# Nanobody substitutions at an ATP synthase epsilon chain interface

The target was the ATP synthase epsilon chain from unclassified Candidatus Omnitrophota.

Target sequence: MAATIALRVLTSEGLVLEEEAVSVIAPGEPGYLGMLRNHAPLVTTLQPGKLTWRRPSGERRIARIGSGLLEVQRNRVTILTDAVSEPKTEASERGLTSSAT

Starting nanobody, numbered sequentially along the chain: EVQLLESGGGEVQPGGSLRLSCAASGFTFSDSIMSWYRQAPGKQREWVSTILPLGYTKYAESVKGRFTISRDNAKNTLYLQMSSLRAEDTAVYYCARAEASGGSSYWGRLRNVWGQGTLVTVKP

Predicted structure:
Amino acid sequence: MAATIALRVLTSEGLVLEEEAVSVIAPGEPGYLGMLRNHAPLVTTLQPGKLTWRRPSGERRIARIGSGLLEVQRNRVTILTDAVSEPKTEASERGLTSSAT
Amino acid sequence: EVQLLESGGGEVQPGGSLRLSCAASGFTFSDSIMSWYRQAPGKQREWVSTILPLGYTKYAESVKGRFTISRDNAKNTLYLQMSSLRAEDTAVYYCARAEASGGSSYWGRLRNVWGQGTLVTVKP
Repeated sequence: MAATIALRVLTSEGLVLEEEAVSVIAPGEPGYLGMLRNHAPLVTTLQPGKLTWRRPSGERRIARIGSGLLEVQRNRVTILTDAVSEPKTEASERGLTSSAT
Repeated sequence: EVQLLESGGGEVQPGGSLRLSCAASGFTFSDSIMSWYRQAPGKQREWVSTILPLGYTKYAESVKGRFTISRDNAKNTLYLQMSSLRAEDTAVYYCARAEASGGSSYWGRLRNVWGQGTLVTVKP
């Protein structure tokens, strides 16, 4: 069972994204911030940029977000932001090394 | 079952103050993101303010400096202190909690759990 952290993203429209992630990387104003399960409590401001997380399946997900605020505690990352794009899975994968398609 | 019960609405003169309360039950309030919304007659419901579990807050520009959201986690209660009220603040005010997707990932607007609302009327 993979250790996870909950990701929640809110805009003025309400809660628009909810994910279970093994890692989250967010564009903090001091610099990019990586968060895993059991991250110490933290609040920081966010600059516009790329929000990236990885699902327990290994799938990597990306959205762009606007300015905002991030809170992490109790294995939850909560982001309030002006805008968020539809999340995309990072393309690609090479298929399995043993198959050609 | 999640329940939200607003109270504290009423009639008030311009420039006056009211404090709204929302009693919450059926979920772990201290871990929740709580919000106030309002709906004036003939308008869409609009976001007013949100408070995070650690107490950080954000406000719609139209209420910034006049309204204060707060929470009391020991009492499972959300508050909205409204001051310097204006006629345009007349609306039904709703306490809201975003409903979880049931453990699945989700993109799009989730349903909120809403209270029944409390009416605030600002009269001359």

All structures and all changes in binding described here came from computation, not from measurement.

## CDR2 and CDR3 near target Glu71 and Glu18

The substitution p.Leu54Gly, in CDR2, was expected to make little difference to binding. Leu54 had rested against target Glu71 and Gln73, with a backbone hydrogen bond to Glu71. Glycine gave up the packing but kept the bond, which suggested that the leucine side chain contributed little. The starting design remained the reference, the best design so far, on which each new variant was built and against which it was judged.

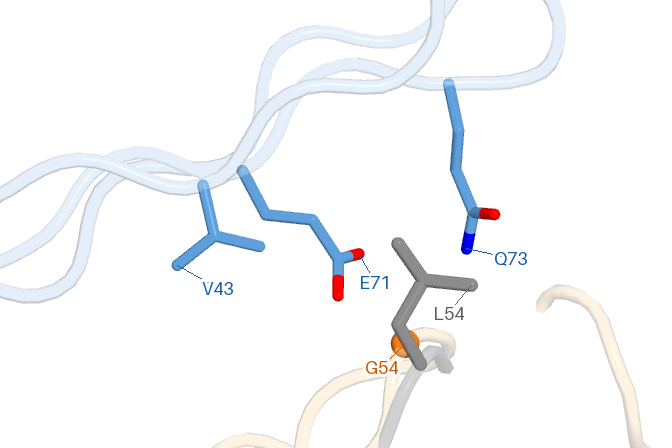
The p.Leu54Gly site, with the old side chain in gray, the new residue in orange and target Val43, Glu71 and Gln73 in blue. The close-ups each come from a single predicted structure, whose polar contacts are dashed; the text counts only contacts that most of the models share.

In CDR3, p.Ala100His was predicted to be neutral. Alanine had only grazed target Glu18, whereas histidine hydrogen-bonded to target Arg8 and Glu18 and lay against Arg8. Polar groups must shed water to pair with one another, a cost that may have cancelled the gain. Alanine was retained.

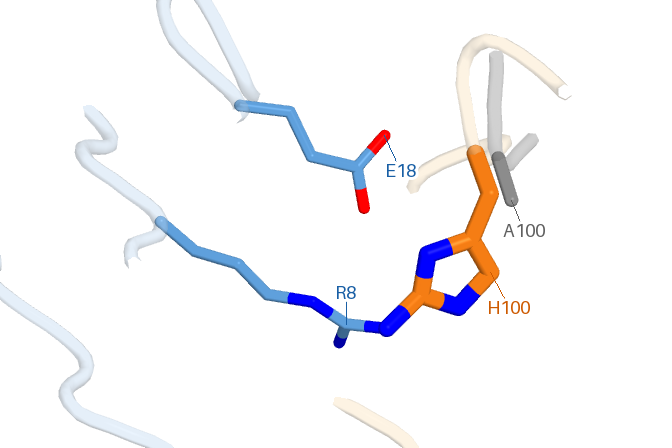
The p.Ala100His substitution beside target Arg8 and Glu18.

## CDR1 against the target strands

The CDR1 variant p.Ile33Lys was expected to hurt binding and was set aside. Ile33 had packed against the target strand residues Arg8, Leu10 and Thr78. The lysine variant could not be placed reliably, so its contacts were unknown. A positive charge would plausibly be unwelcome beside a hydrophobic leucine and a like-charged arginine.

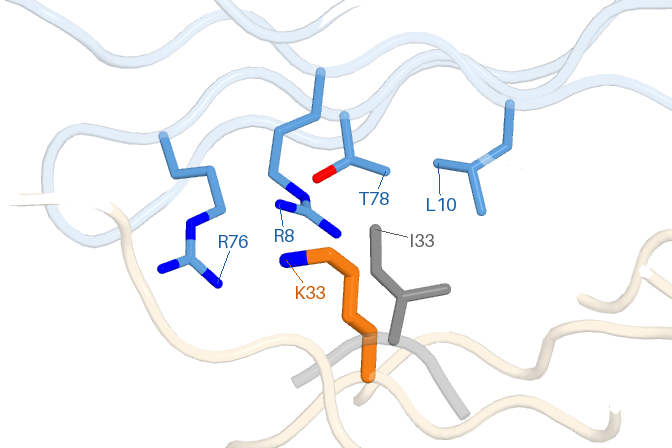
The p.Ile33Lys site with target Arg8, Leu10, Arg76 and Thr78.

At the same position, p.Ile33Arg was also expected to hurt. Again no dependable bound structure emerged. Together, the two results suggested that the patch occupied by isoleucine was poorly suited to long, positively charged side chains, and the reference kept Ile33.

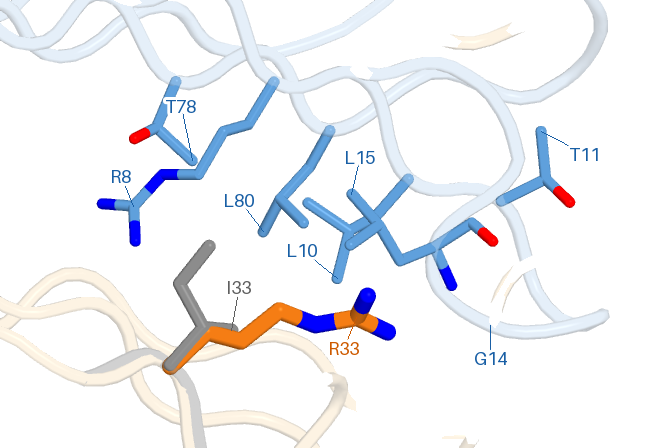
The p.Ile33Arg variant laid onto the earlier design's pose, near target Arg8, Leu10, Thr78 and Leu80.

## CDR3 and CDR2 near target Glu13 and Glu71

For p.Arg109Lys, in CDR3, no appreciable change in binding was predicted. Arg109 had packed against Glu13, in a target loop, and formed a salt bridge with it. Lysine preserved the charge but only brushed target Glu13 and Leu15. The salt bridge therefore appeared dispensable, although the reference stayed as it was.

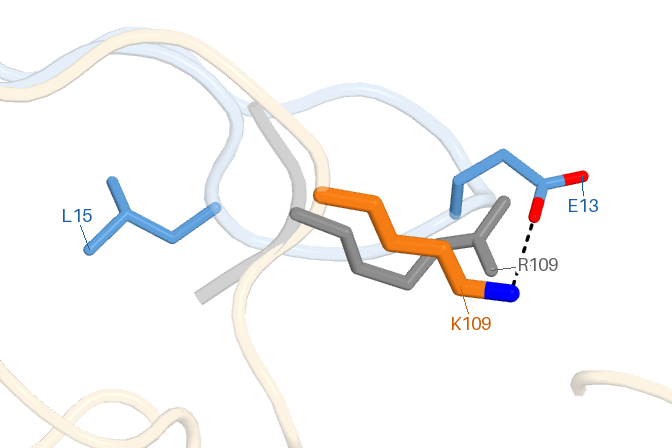
The p.Arg109Lys substitution next to target Glu13 and Leu15.

One residue along, p.Leu110Gly was expected to help greatly. Leu110 had packed against target Leu15 and shared a backbone hydrogen bond with it, while glycine made only glancing contact with target Glu13 through Val16. The gains lay elsewhere: binder Tyr37, in the framework, now leaned on target Ser12 and hydrogen-bonded to the backbones of target Ser12 and Gly14.

Removing the leucine side chain may have let this target loop settle against the framework. That apparently outweighed the loss of binder Arg109's packing and salt bridge with target Glu13, and of binder Ser105's hydrogen bond to target Arg55. This variant became the reference.

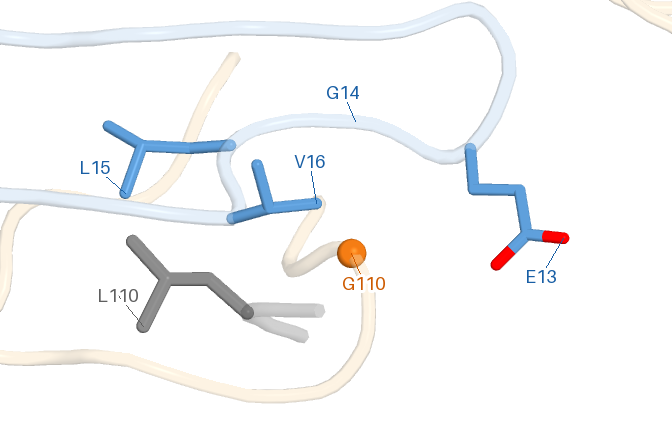
The p.Leu110Gly site, with the old binder laid onto the new pose beside target Glu13, Gly14, Leu15 and Val16.

Back in CDR2, p.Leu54Pro was expected neither to help nor to hurt. In the new reference, Leu54 touched target Val43, Glu71 and Gln73 and still made its backbone hydrogen bond to Glu71. Proline, which has no amide hydrogen, kept only the packing on Glu71. Binder Ile33 also lost target Thr78, and binder Ala98 and Tyr106 lost target Leu15. The contacts did not explain why these losses were tolerated. Leucine stayed.

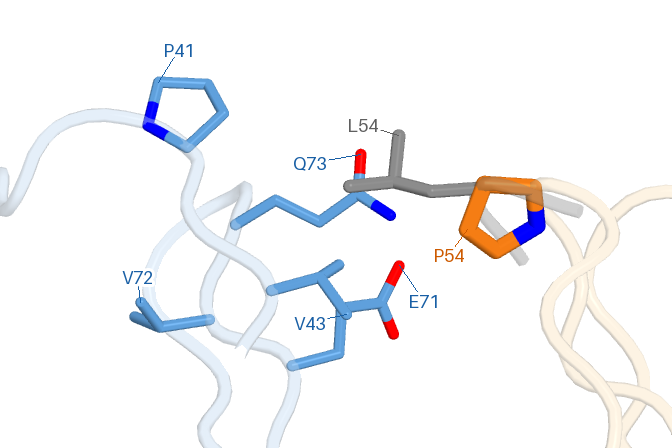
The p.Leu54Pro substitution among target Pro41, Val43, Glu71, Val72 and Gln73.

The CDR3 substitution p.Arg109Gly left predicted binding essentially unchanged and was not adopted. By now Arg109 merely skimmed target Leu15 and Val16, and glycine had similarly faint contact with these residues and target Glu13. There was evidently little side-chain interaction to lose.

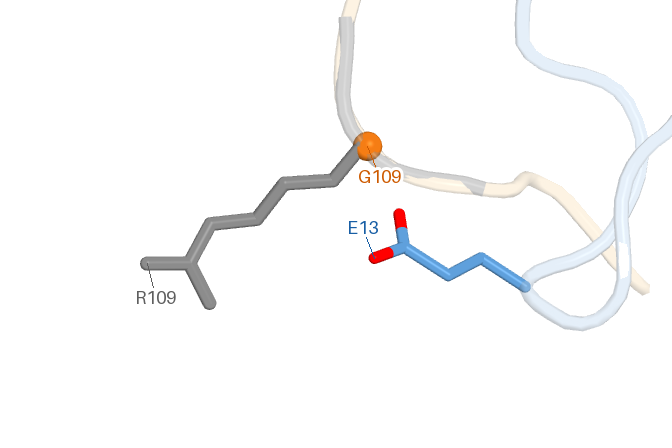
The p.Arg109Gly site and target Glu13.

## CDR3 along the target strand at Val16

With p.Trp107Leu, the substitution was expected to hurt severely. The broad indole ring of Trp107 had spanned target Val16 and Leu17 and the target loop from Val84 to Pro87. Leucine reached only Val16, through packing and a backbone hydrogen bond.

Neighboring contacts rearranged as well. Binder Tyr106 left target Leu15 and met Glu86 and Pro87, binder Ser105 took over its backbone bond to target Glu18, and binder Ala98 lost target Leu15. These adjustments seemingly could not replace a ring that bridged two target segments, so tryptophan was kept.

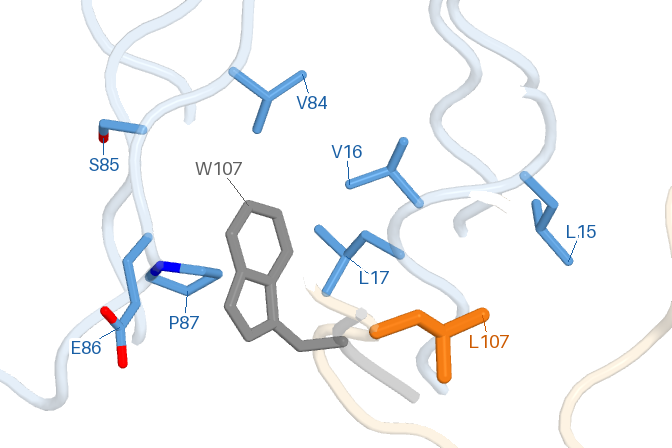
The p.Trp107Leu site with target Leu15 to Leu17 and Val84 to Pro87.

The adjacent substitution, p.Gly108Ser, was predicted to hurt and was not carried forward. Serine preserved glycine's backbone hydrogen bond with target Val16, but binder Tyr106 no longer packed against that valine, nor binder Ala98 against target Leu15. Glycine permits backbone conformations that other residues disfavor, so even a small side chain may have disturbed the loop.

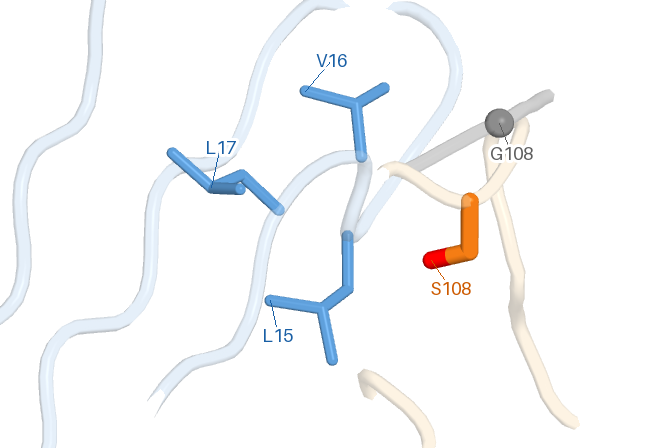
The p.Gly108Ser substitution alongside target Leu15, Val16 and Leu17.

## The surface around target Leu10

Near the base of CDR3, p.Ala98Val was expected to hurt. Alanine had touched target Leu15, and valine reached both Leu10 and Leu15. However, target Leu15 lost its packing with binder Tyr106 and its backbone hydrogen bond with binder Arg111. The branched side chain may have gained its contact by displacing the rest of the loop. Ala98 remained.

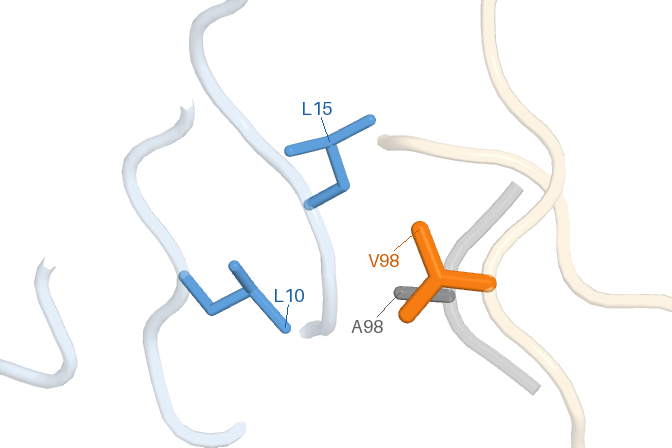
The p.Ala98Val site with target Leu10 and Leu15.

In CDR1, p.Ile33Val was expected to help. Isoleucine had lain against target Leu10 and Thr78, and the shorter valine kept only Leu10. Binder Asp31 gained a backbone hydrogen bond to target Arg8, binder Ala98 shifted from target Leu15 to Leu10, and binder Tyr106 lost Leu15. Unlike lysine and arginine, valine kept the position hydrophobic, and its smaller size perhaps let neighboring residues fit better. The variant became the reference.

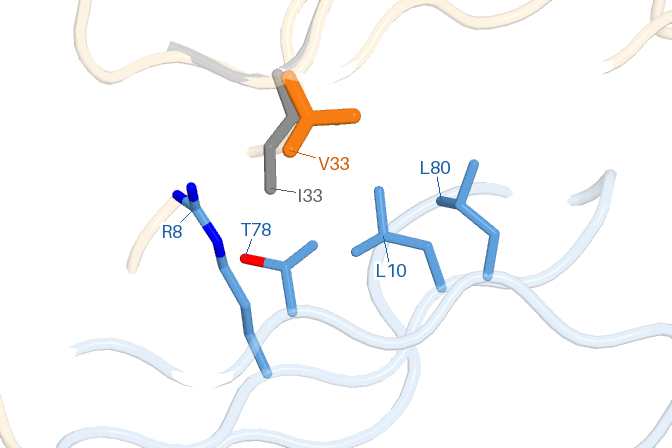
The p.Ile33Val substitution near target Arg8, Leu10, Thr78 and Leu80.

## CDR3 beside target Glu18 and Glu13

A neutral effect was predicted for p.Ser101Tyr. Ser101 had hydrogen-bonded to target Glu18 through both backbone and side chain. Tyrosine retained only the backbone bond, and binder Ser105 lost a hydrogen bond to target Glu19. Neither lost bond seemed essential, and the reference was unchanged.

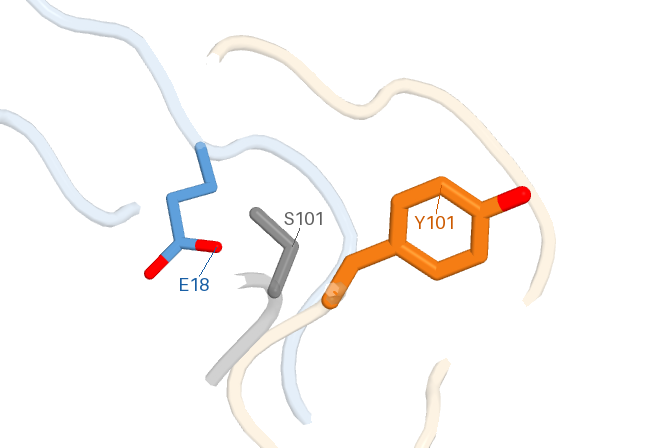
The p.Ser101Tyr site and target Glu18.

The variant p.Gly110Tyr was expected to hurt binding badly and was discarded. Where glycine had lightly touched target Glu13 through Val16, tyrosine pressed on Glu13, and binder Ala98 lost contact with target Leu10. The result fitted the idea that bulk at position 110 interfered with the approach of the target loop.

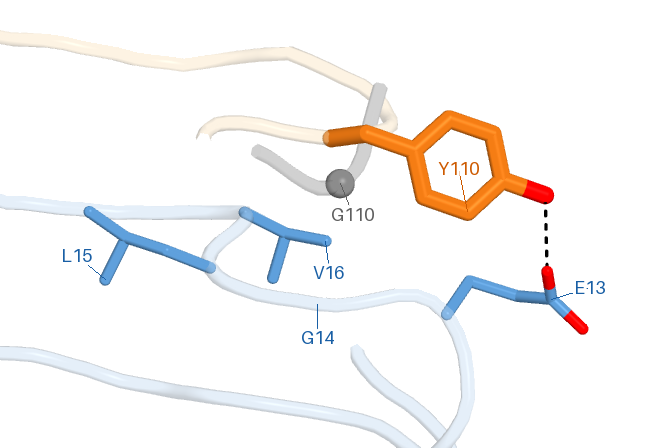
The p.Gly110Tyr substitution beside target Glu13, Gly14, Leu15 and Val16.

At position 101, p.Ser101Arg was expected to help. Like tyrosine, arginine kept the backbone hydrogen bond to target Glu18 and lost the side-chain one. Here, however, binder Gly102 and Gly103 gained backbone hydrogen bonds to target Glu18 and Glu20, respectively. Binder Ala100 came to rest on target Arg8, while binder Asp31 lost its bond to that residue.

Arg101 formed no salt bridge in the model, but its charge may have suited the acidic target stretch from Glu18 to Glu20 and drawn the loop closer. This variant was taken as the reference.

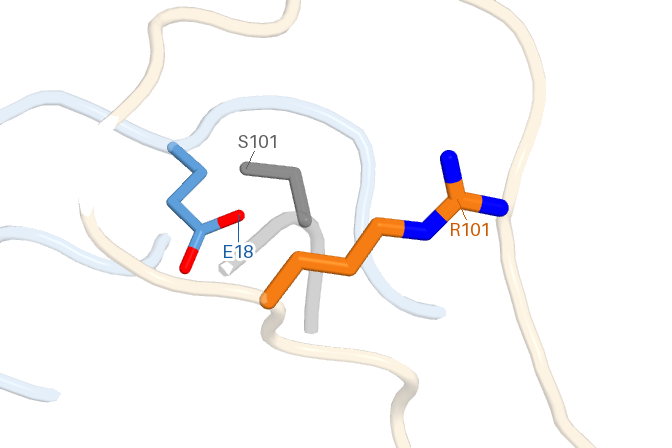
The p.Ser101Arg substitution next to target Glu18.

The substitution p.Gly110Val was predicted to hurt greatly. Gly110 now made a backbone hydrogen bond to target Glu13, which valine exchanged for packing against target Gly14 and Leu15. Binder Arg101 lost its bond to target Glu18, and binder Ala100 left target Arg8. Binder Asp31 regained its bond to Arg8 but stopped packing against target Arg76. Leucine, tyrosine and valine had all fared far worse than glycine, implying a need for free space or for glycine's backbone freedom. Glycine stayed.

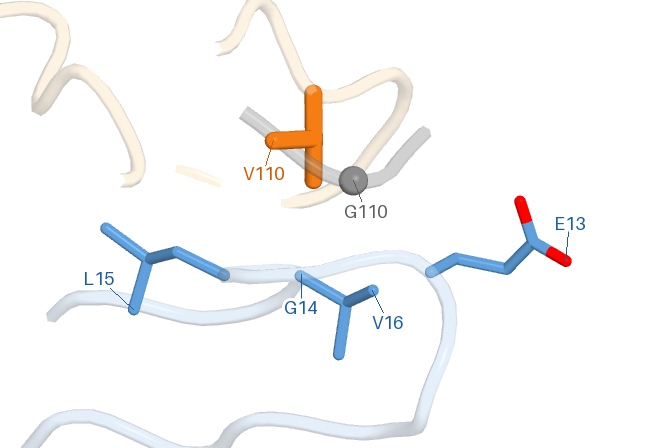
The p.Gly110Val site with target Glu13, Gly14, Leu15 and Val16.

Made on the current reference, p.Arg109Lys was again expected to have little effect. Arginine and lysine both sat at the fringe of target Glu13, Leu15 and Val16, consistent with a side chain that added little to the interface. Arginine was retained.

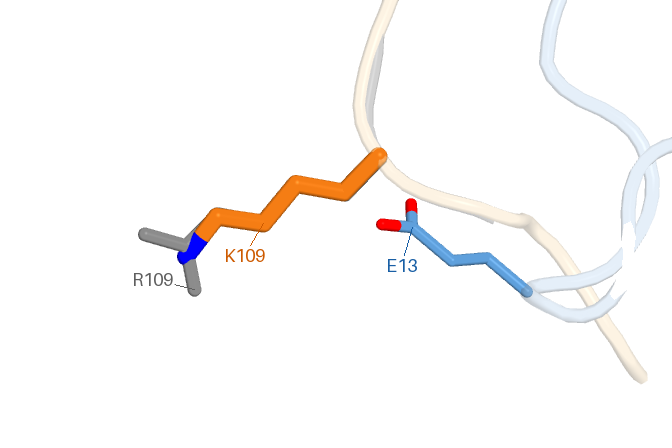
The p.Arg109Lys site and target Glu13.

## The interface as a whole

The best design carried p.Ile33Val/p.Ser101Arg/p.Leu110Gly. It was predicted to bind far better than the starting nanobody, and its interface was modelled with confidence.

Final sequence: EVQLLESGGGEVQPGGSLRLSCAASGFTFSDSVMSWYRQAPGKQREWVSTILPLGYTKYAESVKGRFTISRDNAKNTLYLQMSSLRAEDTAVYYCARAEARGGSSYWGRGRNVWGQGTLVTVKP

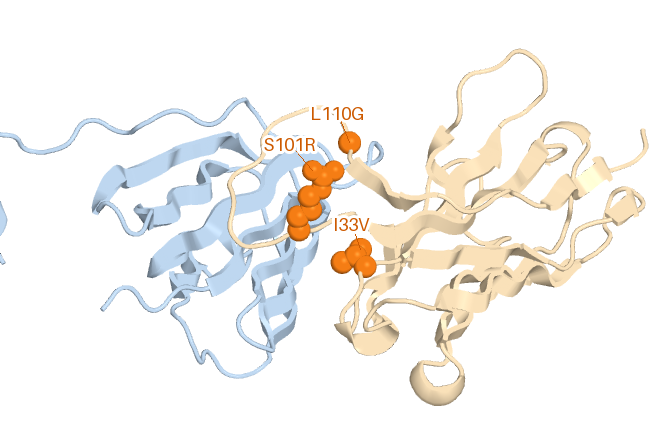
The whole final complex, with the target in pale blue, the binder in pale orange and the side chains that differ from the start as orange spheres.

The predictions favored a binder whose CDR3 paired with the target strand from Leu15 to Glu18 through the backbones of Tyr106, Gly108 and Arg111. They favored a large aromatic side chain, tryptophan, at binder position 107, bridging that strand and the target's Val84 to Pro87 loop. Glycine was preferred at binder position 108 and strongly at 110, where it seemed to let framework Tyr37 reach the target loop around Ser12.

Small hydrophobic binder residues, Val33 and Ala98, best suited target Leu10, and Arg101 was favored near the target's run of glutamates. Binder Asp31 formed salt bridges with target Arg74 and Arg76, as did binder Lys58 with target Asp82, although no variant tested their importance. Binder positions 54, 100 and 109 tolerated the substitutions tried.

The predictions disfavored long, positively charged side chains at binder position 33, leucine in place of Trp107, and added bulk at 98, 108 and especially 110. On this target, a side chain that added contacts of its own could still weaken predicted binding, probably by spoiling the fit of the surrounding loop.